A phenylalanine on a helix of the target, a DUF370 domain-containing protein from Clostridia, lay in a hydrophobic patch beside an exposed strand edge. A 93-residue minibinder was varied against this site. All structures and binding effects were computed, not measured, and may be mistaken.

Target sequence: MFLHLGDGYMIPSKEVVLIGDLESTTSSEITEEFLEISDEEGFIVDYSGGNPRSFVLTGETIYLSMISSKTLGSRVDKFTEENGGY

Starting binder: NEEEEEIKKEVKKLAKENIEVIEELEEKAEELEKKARGRRRRIIRRLKRELLLLKLIFLQVIKGLADYVDFRKVIRIAKTKVPKPAREVLRAQ

Structure prediction before any mutation:
């Protein structure tokens, strides 16, 4: 099962650990600092075309998407067991 | 549902407990990185980045900032990556 991140990009949905918001009014300093450091170290894959609204954290990579974190979260919930949420 | 809420509560407790351990391990890893060279230094740098990723995960969970969290993966990470493998690597120094 794959999670679509927009613009034809997909990742295995089973690799998703969390999905966070990057819109300025809801971002935290911790998230922004971590993403800055991760970008410097080369772990960010930008699938947003430079206009990220969400990030998807996996075990080794952080993906940026222009799709909202709420929309991506709904997509992952549909792929995982709906009862219990794991 | 009730099971999901119990899992979320357990994850938040584990995250709080592991944040302090992660920060302590980050300090030790930084000290060891200054002394290390070659392959050992690369291993320590990799550990430091894993600790940062784990800290981000736990803080997002504690503060309720993420729109989606796979709580079972977070529990597995909290039980396997921080207390055992990281302590063994740093303690062996």
């Amino acid at each position: 099962m794959f999670l679509h991140l927009g613009d034809g990009y997909m990742i295995p949905s089973k690799e998703v650990v969390l999905i966070g918001d990057l819109e300025s009014t809801t971002s935290s300093e911790i998230t922004e600092e971590f993403l800055e450091i991760s970008d410097e170290e080369g772990f960010i894959v930008d699938y947003s075309g430079g206009n990220p609204r969400s990030f998807v954290l996996t075990g080794e990579t952080i993906y940026l998407s222009m799709i909202s974190s709420k929309t991506l979260g709904s997509r992952v919930d549909k792929f995982t067991e709906e009862n219990g949420g794991y | 549902n009730e099971e999901e809420e119990e899992i979320k509560k357990e994850v938040k407790k584990l995250a709080k407990e592991n944040i302090e351990v992660i920060e302590e391990l980050e300090e030790k890893a930084e000290e060891l990185e200054k002394k290390a060279r070659g392959r050992r230094r690369r291993i320590i740098r990799r550990l430091k980045r894993e600790l940062l990723l784990l800290k981000l995960i736990f803080l997002q969970v504690i503060k309720g900032l993420a729109d989606y969290v796979d709580f079972r993966k977070v529990i597995r990470i909290a039980k396997t990556k921080v207390p055992k493998p990281a302590r063994e690597v740093l303690r062996a120094q």

Initially, the binder's second helix covered that phenylalanine, Phe34, along with target Leu18, Phe43 and Leu57. Its strand paired with target Val17 and Ile19, and its third helix lay against Val17. Each round was compared with the baseline, the best design up to that point.

When L53V and D67E were modeled in round 1, the complex was stabilized, and both were kept. Binder Val53 retained target Leu57 but traded Phe34 for Phe43. Binder Glu67 preserved the backbone pairing with target Ile19 while losing a hydrogen bond to Ser69. Neither substitution could be credited alone.

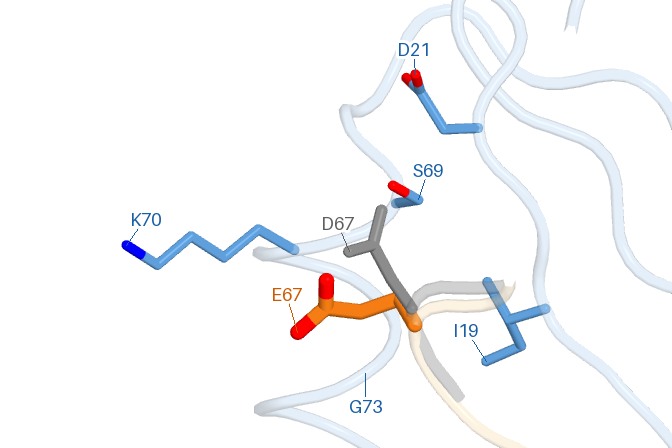
D67E, with the old side chain in gray, the new in orange, and target residues including Ile19, Ser69 and Lys70 in blue. In every panel, a dashed line is a polar contact in that particular model; the discussion ignores those that don't recur across predictions.

In round 2, incorporating I57T and E67K was predicted to reduce affinity sharply. Binder Thr57 still touched target Leu57, but brought a hydroxyl to a nonpolar surface. Binder Lys67 lost contact with target Lys70, possibly through charge repulsion. Both were discarded.

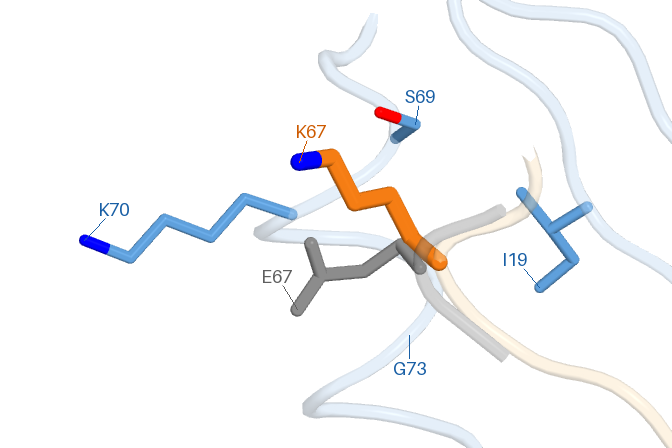
E67K beside target Ile19, Ser69 and Lys70.

With R45E, K55R, L59F and K63R in round 3, the modeled binder held the target about as firmly, and the baseline stood. Binder Phe59 kept target Ile30 but not Phe34, while the other new residues, all on the second helix, made no lasting contact, suggesting peripheral roles.

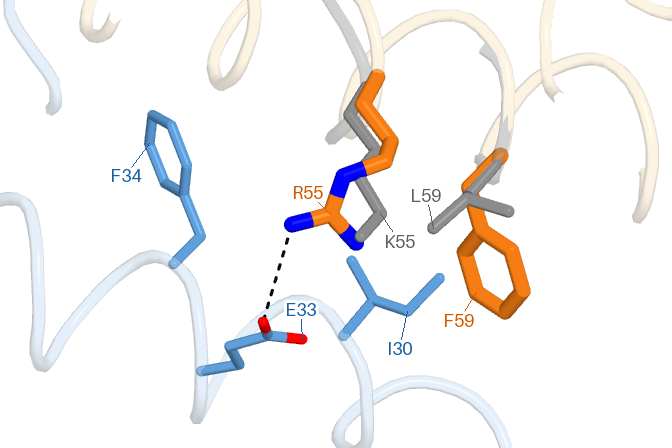
L59F and K55R near target Ile30, Glu33 and Phe34.

The binder with I57A, in round 4, was expected to bind far less avidly than the baseline. Binder Ile57 had rested on target Leu57, and the variant could not be placed reliably. At this stage, the interface apparently needed the larger side chain, which was retained.

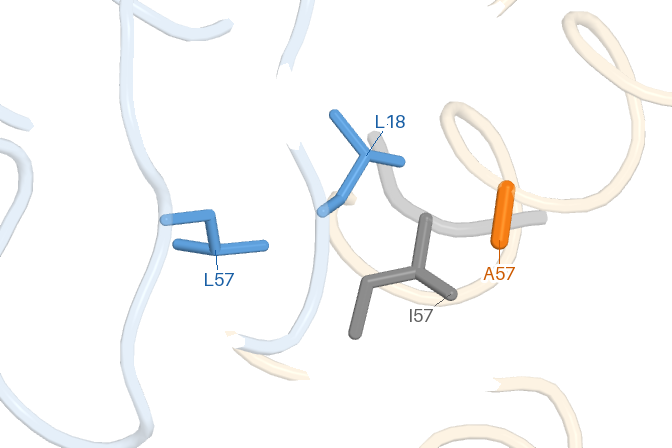
I57A with target Leu18 and Leu57.

For the D70T and K73I variant of round 5, predicted binding was much weaker. Binder Asp70 had paired with the backbone of target Val17, and binder Lys73 had hydrogen-bonded to the backbones of target Lys14 and Val16. No dependable arrangement emerged to show which change mattered, and both were dropped.

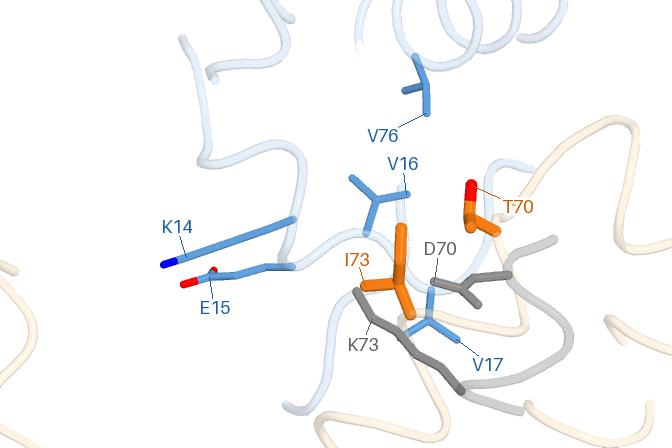
K73I and D70T, laid onto the earlier pose, near target Lys14, Val16 and Val17.

When L56I and A66E were modeled in round 6, the complex was destabilized, so neither was kept. Binder Ile56 held target Phe34 but lost Phe55, and binder Glu66, in a loop, set a charge against nonpolar target Leu18. Either might explain why binder Val53 and Val69 also lost hydrophobic contacts.

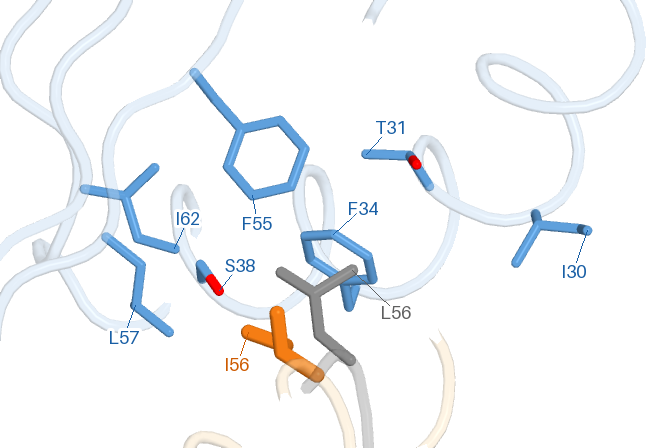
L56I among target Ile30, Phe34, Phe55 and Leu57.

Incorporating Q60I and I77Y in round 7 was predicted to boost affinity, and both entered the baseline. Binder position 60 moved from target Leu18 and Phe55 to Phe34, plausibly a good partner for an aliphatic side chain. On the third helix, Tyr77 reached target Gly59 instead of Val17. Binder Arg46 also gained a salt bridge to target Glu41.

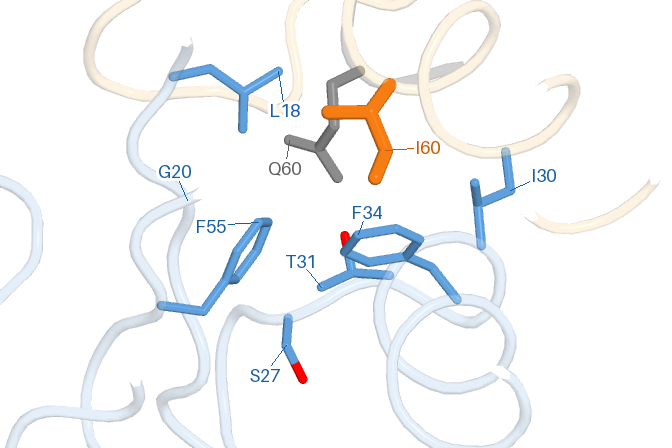
Q60I among target Leu18, Phe34 and Phe55.

With Y68K, K73E and K81G in round 8, the modeled binder held the target less firmly and was set aside. Binder Lys68 formed a salt bridge with target Asp77 but gave up the tyrosine's packing against target Val16 and Val76. The other substitutions removed hydrogen bonds to the backbones of target Lys14 and Gly59, and a salt bridge to target Glu60. The new ion pair apparently could not compensate.

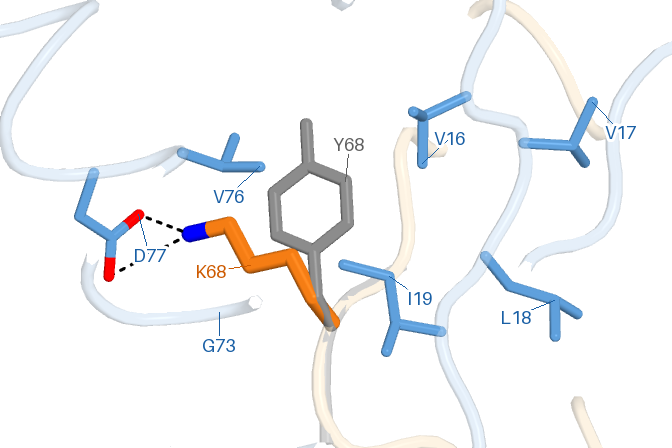
Y68K beside target Val16, Ile19, Val76 and Asp77.

In round 9, the binder with R49G, D70N, K73A and K84R was expected to bind more avidly, and it became the baseline. Binder Asn70 kept the backbone pairing with target Val17, Ala73 still touched that valine, and Arg84 made no stable contact. Binder Arg49's salt bridge to target Glu41 and Lys73's hydrogen bond disappeared, so neither seemed essential. Binder Arg46 bonded to the backbone of target Glu41, and binder Val53 regained target Phe43, perhaps offsetting those losses.

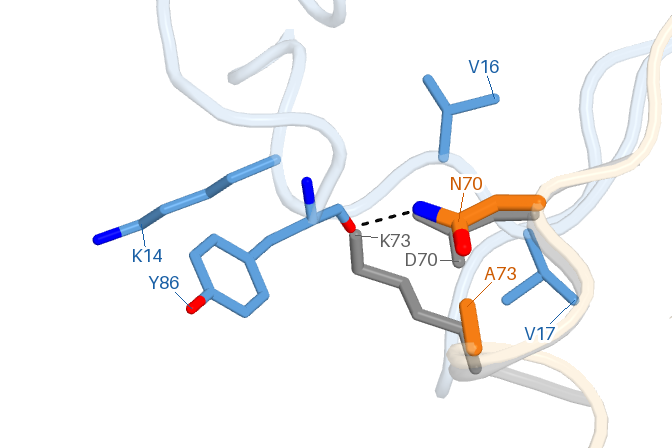
K73A and D70N near target Lys14, Val16 and Val17.

For the P85L variant of round 10, predicted binding was stronger, and the substitution was carried forward. Neither residue engaged the target steadily, although binder Glu50 now met target Phe43. Replacing proline may have regularized the third helix, but direct contacts did not explain the gain.

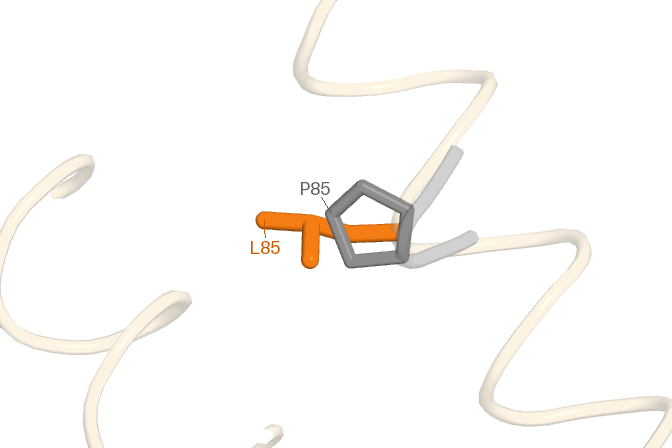
P85L, with no target residue close enough to draw.

When L54R and V74A were modeled in round 11, the complex was essentially unaffected, and neither was adopted. Binder Arg54 grazed target Phe43 and Gly59, where leucine had made no steady contact. Binder position 74 only brushed target Val17 with either side chain.

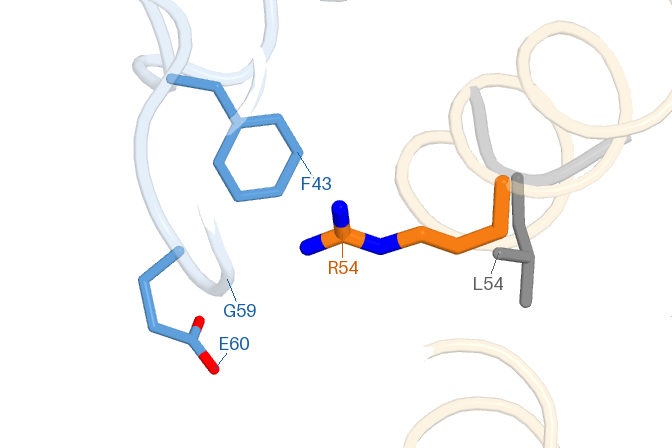
L54R near target Phe43, Gly59 and Glu60.

Incorporating L54R, I57A and I62V in round 12 was predicted to raise affinity, and all were kept. Binder Ala57 retained target Phe34 but lost Leu57, while binder Ile60 gained target Leu18. Binder Arg54 remained marginal, and Val62 stayed off the interface. In contrast to round 4, alanine was tolerated, perhaps because binder Ile60 and Tyr77 now covered target Phe34 and Leu57, though the accompanying substitutions may have contributed.

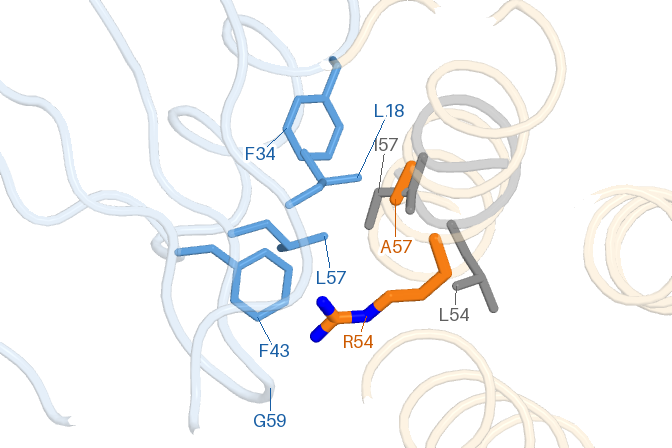
I57A and L54R with target Leu18, Phe34, Phe43 and Leu57.

With R46L and N70K in round 13, the binder was predicted to hold the target far less firmly, and the baseline stood. Binder Arg46 had only skimmed target Glu41, whereas Asn70 had paired with target Val17. Disturbed strand pairing was therefore plausible, but the variant gave no trustworthy complex to inspect.

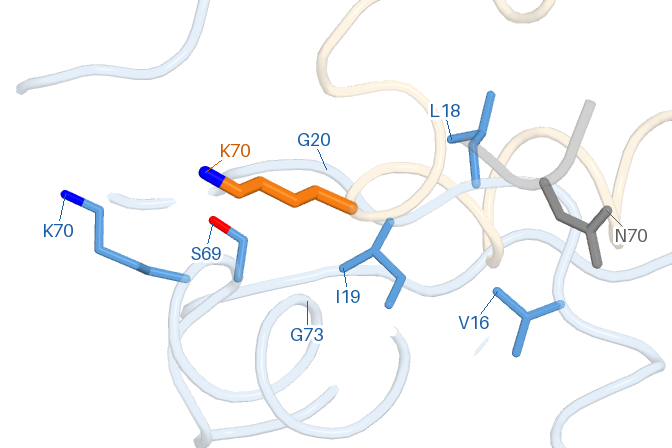
N70K, laid onto the earlier pose, with target Val16, Leu18 and Ile19.

The binder with I7L and L52M, in round 14, was expected to bind about as avidly as the baseline and was not retained. Binder position 7, on the first helix, lay outside the interface. Binder Met52 leaned on target Ile37 as leucine had, consistent with a conservative hydrophobic exchange.

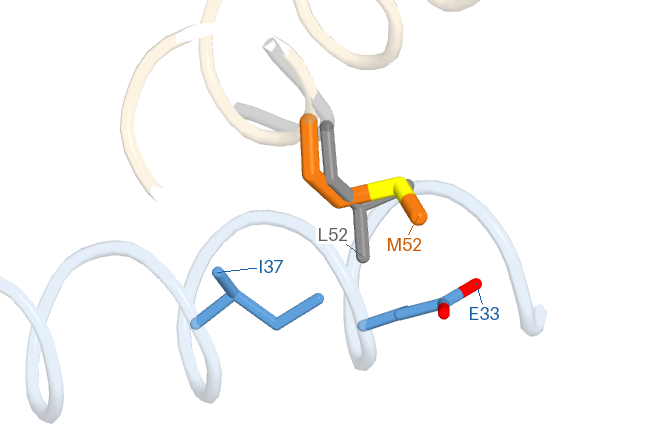
L52M beside target Glu33 and Ile37.

For the I60Q and Y77I variant of round 15, predicted binding was much weaker, and the reversions were rejected. Binder Gln60 kept target Leu18 but lost Phe34, and binder Ile77 withdrew from target Leu57 and Gly59 to Val17. This fitted the idea that the round 7 pair compensated for the binder's small Ala57.

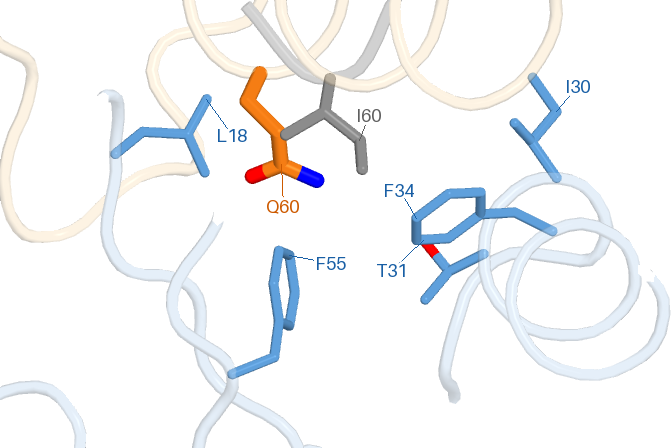
I60Q among target Leu18, Phe34 and Phe55.

When V53E and I60M were modeled in round 16, the complex was strongly destabilized, and neither was kept. Binder Glu53 hydrogen-bonded to target Ser38 but lost Ile37, and burying a carboxylate against target Phe34 and Phe43 was probably costly. Binder Met60 additionally reached target Thr31 and Phe55, while binder Tyr77 lost target Leu57. The substitutions' effects could not be separated.

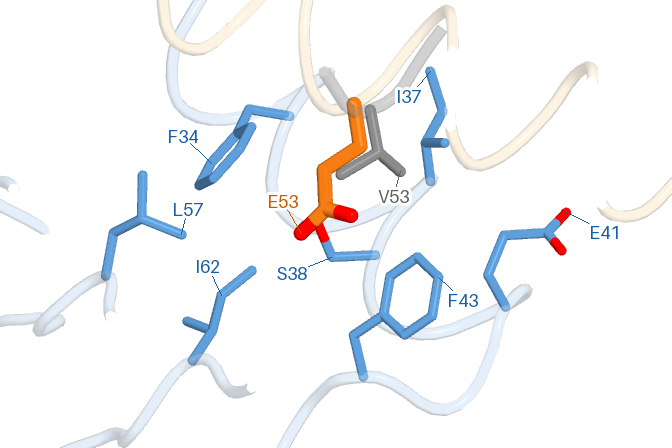
V53E among target Phe34, Ile37, Ser38 and Phe43.

The round 12 design was the best overall, with a confidently modeled interface and far better predicted binding than the start. It carried R49G, L53V, L54R, I57A, Q60I, I62V, D67E, D70N, K73A, I77Y, K84R and P85L.

Final binder: NEEEEEIKKEVKKLAKENIEVIEELEEKAEELEKKARGRRRRIIRRLKGELLVRKLAFLIVVKGLAEYVNFRAVIRYAKTKVPRLAREVLRAQ

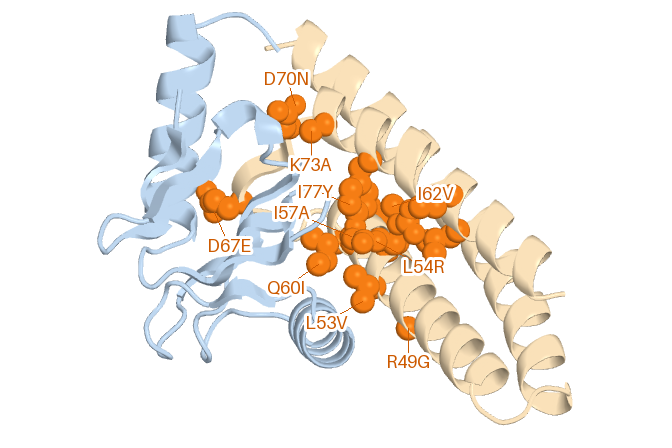
The final complex, with the target in pale blue, the binder in pale orange, and side chains that differ from the start as orange spheres.

Overall, the predictions favored a nonpolar helical face, with binder Val53, Leu56 and Ile60 covering the patch around target Phe34. They also favored a strand paired with target Val17 and Ile19, carrying glutamate at binder position 67, tyrosine at 68 and asparagine or aspartate at 70. On the third helix, the preferred designs placed aromatic Tyr77 against target Leu57 and Gly59, and positive Lys81 by target Glu60, with leucine replacing proline at binder position 85. Changes to avoid in the binder, mostly inferred from combined substitutions, were acidic residues at 53 or 66, lysine at 67, 68 or 70, and a smaller residue at 57 without Ile60 and Tyr77 in place.